The binder covers a helical face of a bacterial four helix bundle protein, where leucines lie among lysines, glutamates and an arginine. The binder is a nanobody, and its three CDR loops all reach this surface.

Target sequence: MLYKSHLEVPVFKLAHKLTLEIYRATEKFPRSEIYGIISQLRRAMASIPANIVEGFYRKSRKELIQFLIISRGSCGEVRYFLLLSKDLGYVNVDKYLELDSLVEEIHKQLNGWIRSLKAGA

Starting nanobody: QVQLVEYGGGSVQAGGYLRLSCVASGSNFSIYDIGWYRQAPGKERELVASISIFGDTKYADSVKGRFTISRDNAKNTVYLQMNSLKPEDTAVYYCAAGLLFDLGADYWGQGTQVTVSS

Backbone model:
Amino acid sequence: MLYKSHLEVPVFKLAHKLTLEIYRATEKFPRSEIYGIISQLRRAMASIPANIVEGFYRKSRKELIQFLIISRGSCGEVRYFLLLSKDLGYVNVDKYLELDSLVEEIHKQLNGWIRSLKAGA
Amino acid sequence: QVQLVEYGGGSVQAGGYLRLSCVASGSNFSIYDIGWYRQAPGKERELVASISIFGDTKYADSVKGRFTISRDNAKNTVYLQMNSLKPEDTAVYYCAAGLLFDLGADYWGQGTQVTVSS
């Protein structure tokens, strides 16, 4: 690992930025969704950078891979709740496509990192 | 990996205008926040304007109301429209890109000279 802090990790930076945008975007959702889609989407999105950080501070490559796989799974969950939010009319199509493409990019970077770690083992 | 090239620098009289462009190549441009910095001779480099991947803009107080930053992700280009130019705006202007700009820029262009004559 060439990075001294999780703050230097590229996929963490992107995931954190998207997490902030998800919090902002969900502020406009109906109050009735506070414990529904708002809570679920925010939790799923925040799980991505949080698990990157947890894996970053583990001592073994195997453990890091395990946390990155969890982060990758959360990308799928975010993609589902974004789609649901669009279909319910809480997020317009252009915003949905913008957010979904960023989740896909995070997913690709996580996949690349996981493959690199497995190849180096 | 992103490579950045600035265009549109030059010389103008005070009160004039210039439009800078920053063209990116390489990795997905749309995931980067973009900023314009400038450095006058003997001065430290300073942030002039920035635009996030979501379109949020920030400006230095010295340029507010005169400069406008915009981005066109389809063209991998960010623009800096510079109006009501003053001699104090004379500097080398640099385009910079970062995934989380509050933590600093990841990539820098080579810079383009802007000269404003009194």

Every structure and effect on binding described here comes from computation, not experiment. Residues are numbered sequentially along each chain, not by an antibody scheme. Each round mutates the best design so far and is compared with it.

## Round 1: F54S and L99W

The binder's Phe54, in CDR2, packs against target Lys17, Glu21, Glu98 and Leu102, while its Leu99, in CDR3, meets target Pro10 and Lys13. With both replaced, predicted affinity decreases sharply and no reliable pose emerges. Serine may leave a gap, or tryptophan may crowd the helix.

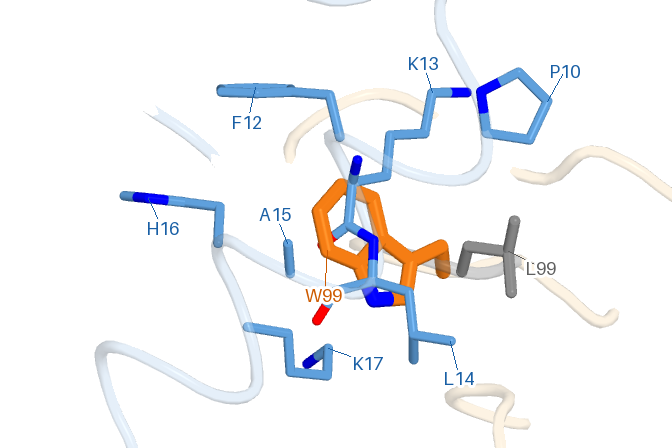
L99W laid onto the earlier pose near target Pro10, Lys13 and Lys17, with the old side chain gray, the new one orange and target residues blue. In every panel, a dashed line is a polar contact in that particular model; only those that persist from model to model count as bonds in the text.

## Round 2: D33Q and D56E

Binder Asp33, in CDR1, forms a salt bridge with target Lys17. Asp56, in CDR2, forms one with target Arg24 but also lies near the like-charged Glu21. The variant ranks far lower, and its placement is uncertain. Losing the charge that pairs with Lys17 is one plausible cause.

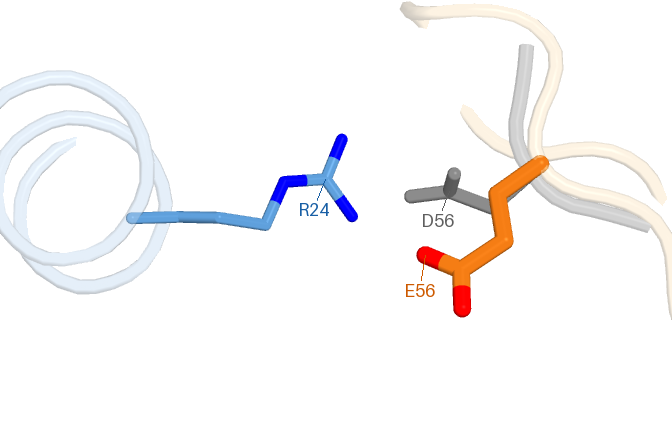
D56E overlaid on the earlier pose beside target Arg24.

## Round 3: N28D and L100T

In CDR1, Asn28 only grazes target Glu105, whereas CDR3's Leu100 rests on target Lys13 and Lys17. The predicted effect is strongly negative, leaving no dependable model of the complex. Threonine may cover the lysines' hydrocarbon stems poorly, and aspartate could repel Glu105.

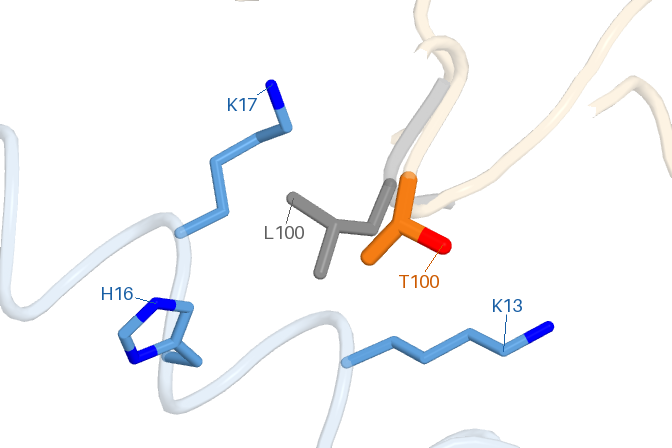
L100T placed on the earlier pose by target Lys13, His16 and Lys17.

## Round 4: D33R and L100S

Both mutated residues touch target Lys17, Asp33 through charge pairing and Leu100 through packing. Predicted binding is greatly reduced, with no settled pose. Arginine would set a positive charge against the lysine and serine would remove nonpolar cover, so either could be responsible.

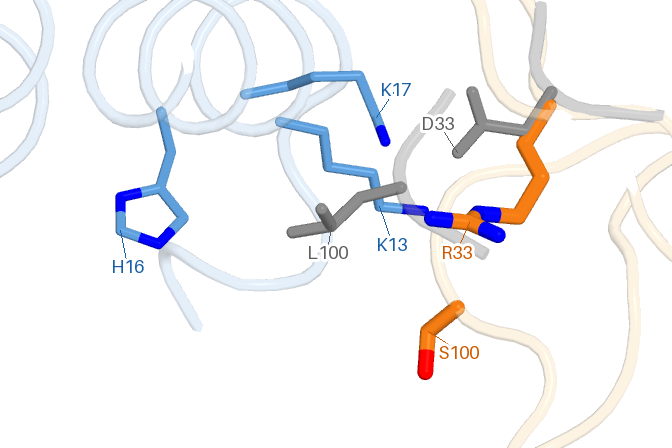
L100S and D33R overlaid on the earlier pose near target Lys13, His16 and Lys17.

## Round 5: F54Y and D106R

The closely packed Phe54 gains a hydroxyl, and Asp106, the CDR3 salt-bridge partner of target Lys13, reverses its charge. This design ranks much lower and cannot be placed with confidence. Repulsion from Lys13 is a likely contributor, though the hydroxyl may also fit badly.

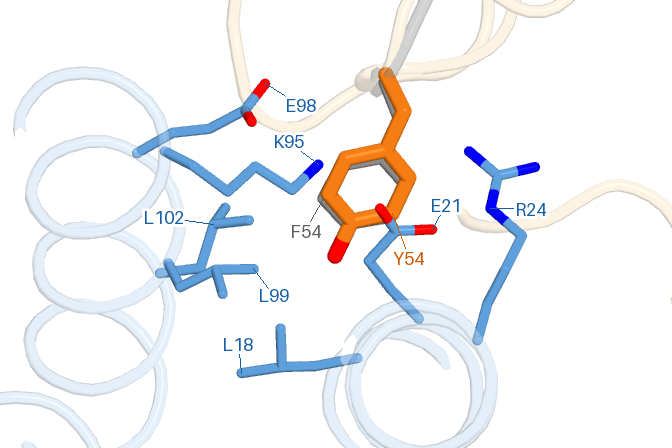
F54Y laid onto the earlier pose among target Glu21, Glu98, Leu99 and Leu102.

## Round 6: F54V and D56N

Valine replaces the ring that lies against target Leu102 and its neighbours, and asparagine neutralizes the aspartate beside target Glu21 and Arg24. Predicted affinity decreases steeply, and the binding geometry is unresolved. Valine may be too small for the ring's space, but this pair cannot separate the mutations.

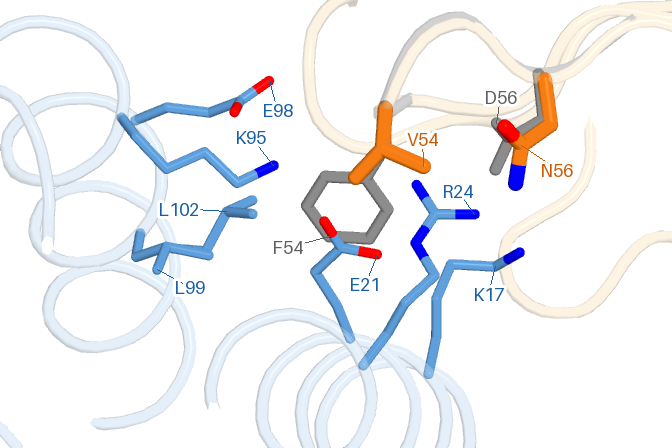
F54V and D56N overlaid on the earlier pose near target Lys17, Glu21, Arg24 and Leu102.

## Round 7: L100I and L103Y

These CDR3 leucines pack on the target, Leu100 against Lys13 and Lys17, and Leu103 against Leu7. The predicted effect is large and negative, without a trustworthy pose. Both replacements keep substantial nonpolar surface, so shape may be the difficulty.

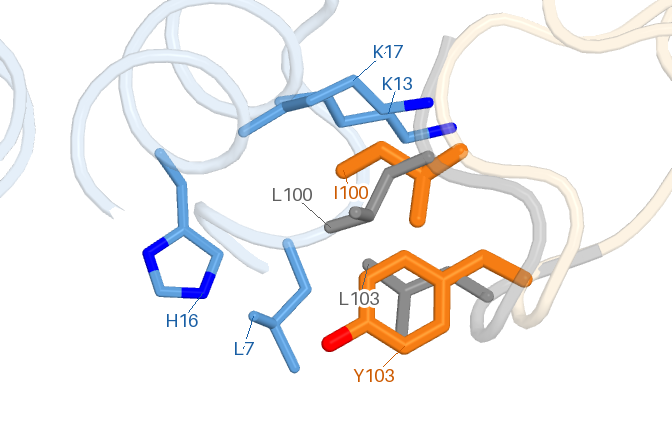
L100I and L103Y with target Leu7, Lys13, His16 and Lys17.

## Round 8: I34M and F101G

Neither Ile34 in CDR1 nor Phe101 in CDR3 makes steady contact with the target. The variant ranks far lower and finds no clear docking position. Contacts do not explain this, though glycine might loosen CDR3 or methionine disturb the nanobody's internal packing.

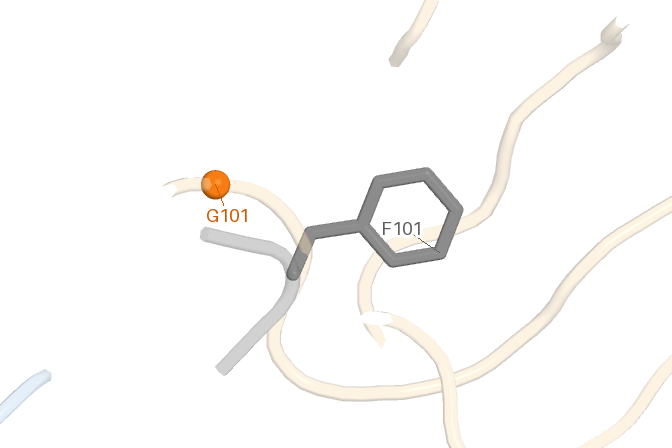
F101G, with no target residue close enough to draw.

## Round 9: I31L and D33K

In CDR1, Ile31 packs on target Glu105, and Asp33 pairs with target Lys17. Predicted binding is severely reduced and the pose is uncertain. A lysine facing Lys17 seems the likelier cause, since it turns attraction into repulsion.

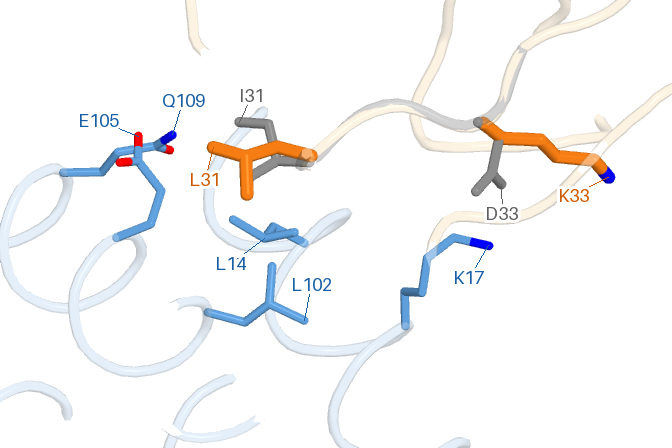
I31L and D33K laid onto the earlier pose near target Leu14, Lys17 and Glu105.

## Round 10: D56N

Asp56, attracted by target Arg24 and repelled by target Glu21, now changes alone. Predicted affinity increases, and this becomes the best design so far. Asn56 hydrogen bonds to Glu21, the binder's Ile31 backbone bonds to target Lys17, and Phe54 gains packing on target Leu18 and Leu99.

Trading repulsion for a hydrogen bond apparently outweighs the lost salt bridge. The result also points to F54V as the problem in round 6.

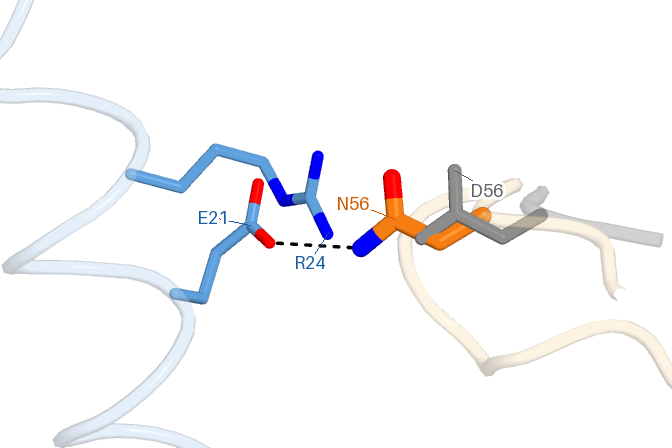
D56N beside target Glu21 and Arg24.

## Round 11: N28S

Serine shortens Asn28, which just brushes target Glu105. Predicted binding is essentially unchanged, and the mutation is not kept. Ser28 has no steady target contact and Phe54 loses its packing on target Leu18, suggesting that neither contact matters much.

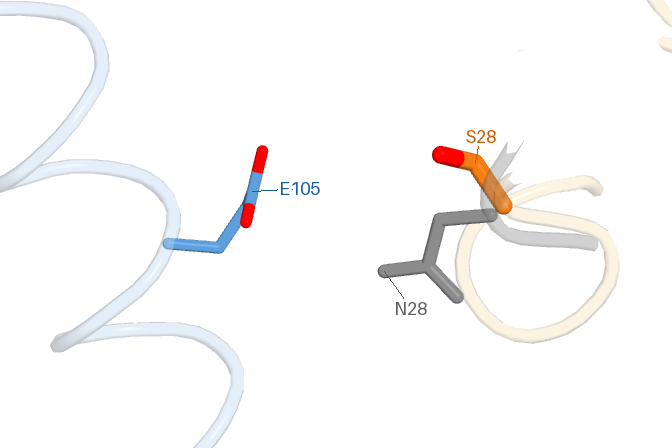
N28S near target Glu105.

## Round 12: I31L and T57I

Ile31 now packs on target Leu14 and bonds to Lys17 through its backbone, while Thr57 in CDR2 has no steady target contact. The predicted effect is positive, and both mutations join Asn56 in the best design so far.

Leu31 keeps the backbone bond and packs on target Glu105, and Ile57 stays clear of the target. Binder Ile53 loses contact with target Leu102, as does Phe54 with target Leu18. These shifts do not clearly explain the gain, and neither mutation can be credited alone.

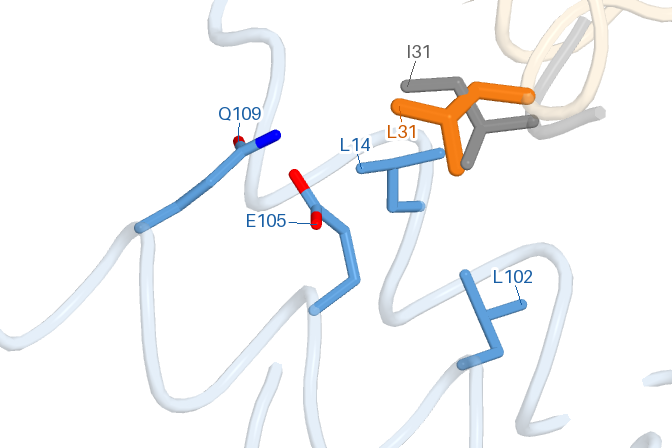
I31L among target Leu14, Leu102, Glu105 and Gln109.

## Round 13: D33G

Glycine removes the Asp33 side chain, which both packs and pairs with target Lys17. The design ranks much lower, with no credible pose. Together with the glutamine, arginine and lysine variants, this suggests that Lys17 needs its acidic partner, although glycine also adds flexibility.

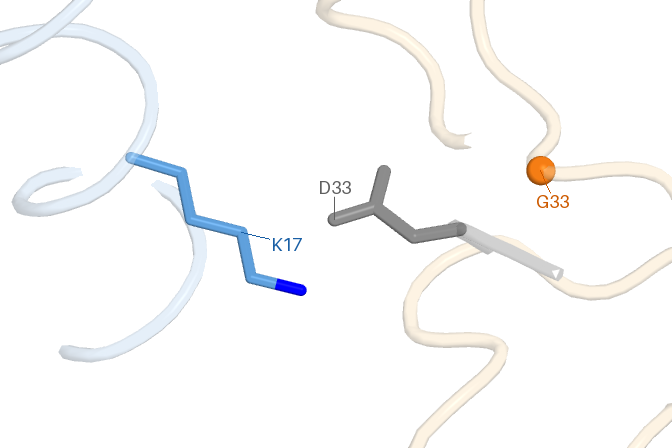
D33G next to target Lys17.

## Round 14: D106S

Neutral serine replaces the aspartate that pairs with target Lys13. Predicted affinity decreases greatly, and the nanobody can no longer be positioned reliably. Serine and the earlier arginine both give up the salt bridge, which probably helps anchor CDR3.

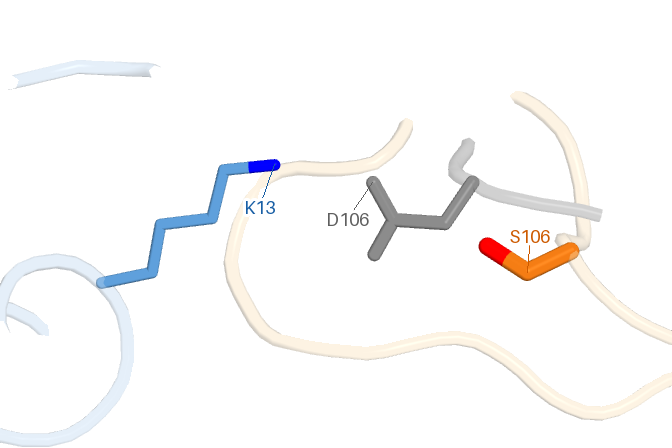
D106S next to target Lys13.

## Round 15: N56E

Asn56, hydrogen bonded to target Glu21, becomes a longer, acidic residue. Predicted binding is reduced, so asparagine stays. Glu56 forms a salt bridge with target Arg24, but the Glu21 bond is lost, along with Asp33's packing on target Lys17. As with aspartate, pairing with Arg24 seems worth less than donating a hydrogen bond to Glu21.

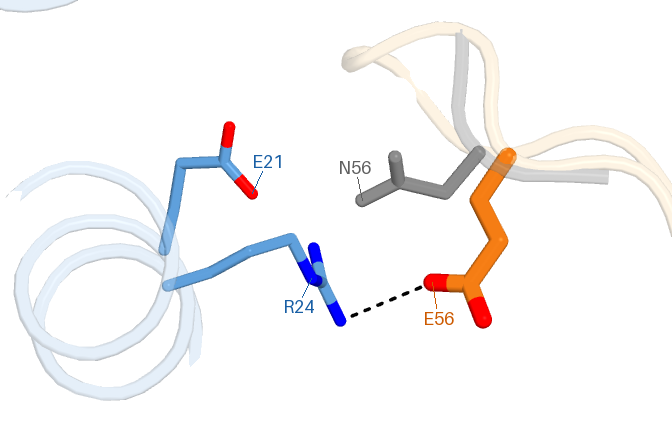
N56E beside target Glu21 and Arg24.

## Round 16: F101L and A105P

The binder's Phe101 and Ala105 both lie in CDR3 without steadily touching the target. The variant ranks higher, and both mutations are carried forward. Neither new residue makes steady contact either, so any explanation is indirect. Proline may stiffen the loop, or leucine may support its shape in a way that glycine might not.

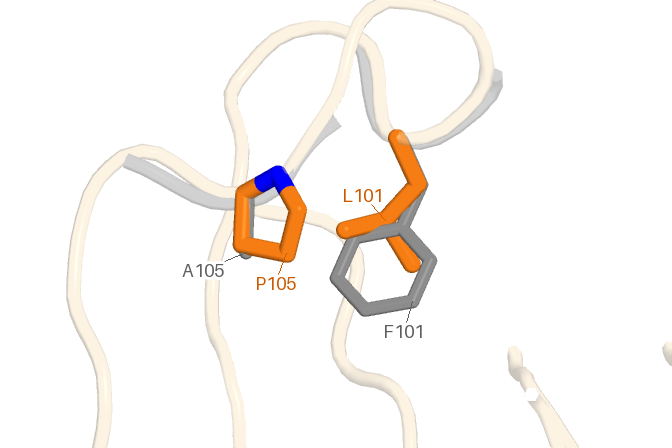
F101L and A105P, with no target residue near enough to draw.

## Round 17: L100I

Leu100, now packed against target Lys13, His16 and Lys17, changes to its isomer. The predicted effect is strongly negative. Ile100 still meets Lys13 and His16 but loses Lys17. Branching nearer the backbone probably costs it reach, which also fits the results with the shorter threonine and serine.

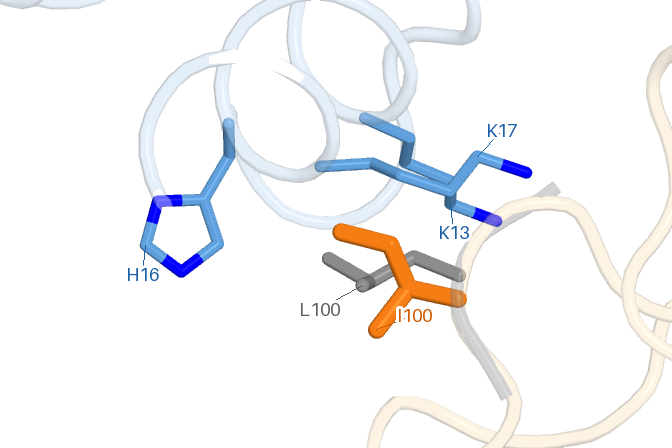
L100I with target Lys13, His16 and Lys17.

## Round 18: L31F and L99G

Binder Leu31 packs on target Leu14 and Glu105, and binder Leu99 on target Pro10, Lys13 and Leu14. Both also bond to Lys17 through their backbones. Predicted affinity decreases markedly, and the pair is dropped.

Phe31 lies against target Ser101, Leu102 and Glu105, Gly99 makes only glancing contacts, and both backbone bonds disappear. Asn56 also loses its bond to Glu21. New hydrogen bonds, from binder Tyr32 to target Gln109 and from the binder's Gly104 backbone to target Lys13, apparently cannot offset the disruption around Leu14 and Lys17.

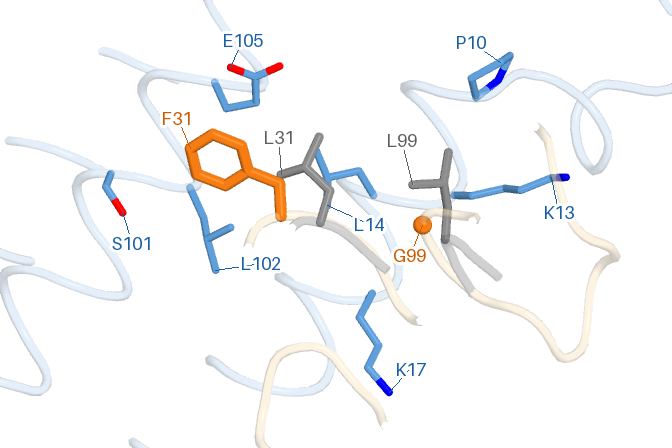
L31F and L99G with target Pro10, Lys13, Leu14, Lys17, Leu102 and Glu105.

## The final design

The best design overall comes from round 16 and carries I31L, D56N, T57I, F101L and A105P. It ranks far higher than the starting nanobody, and its interface is predicted with confidence.

Final nanobody: QVQLVEYGGGSVQAGGYLRLSCVASGSNFSLYDIGWYRQAPGKERELVASISIFGNIKYADSVKGRFTISRDNAKNTVYLQMNSLKPEDTAVYYCAAGLLLDLGPDYWGQGTQVTVSS

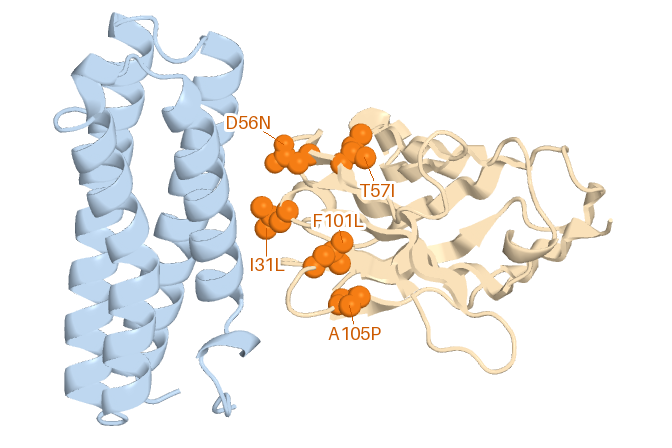
The whole final complex, with the target pale blue, the binder pale orange and the side chains that differ from the start as orange spheres.

## What this target wants

The predictions favor a binder that pairs with the charged tips of target Lys17 and Lys13 and covers their stems. Asp33 and Asp106 supply the charges, while binder Leu99 and Leu100 supply the cover, with even isoleucine a poor substitute at position 100. The backbones of binder Leu31 and Leu99 add hydrogen bonds to Lys17.

In CDR2, the models favor Phe54 against target Lys17, Glu21, Glu98, Leu99 and Leu102, and neutral Asn56 facing Glu21. Leucines at binder positions 31 and 103 cover target Leu14 and Leu7. The evidence for positions 31, 54, 99 and 103 comes only from paired mutations, as does the predicted benefit of Ile57, Leu101 and Pro105, which make no steady target contact.

The predictions argue against removing or reversing the charge at binder position 33 or 106, putting an acid at 56, or shrinking the side chains at 54, 99 and 100.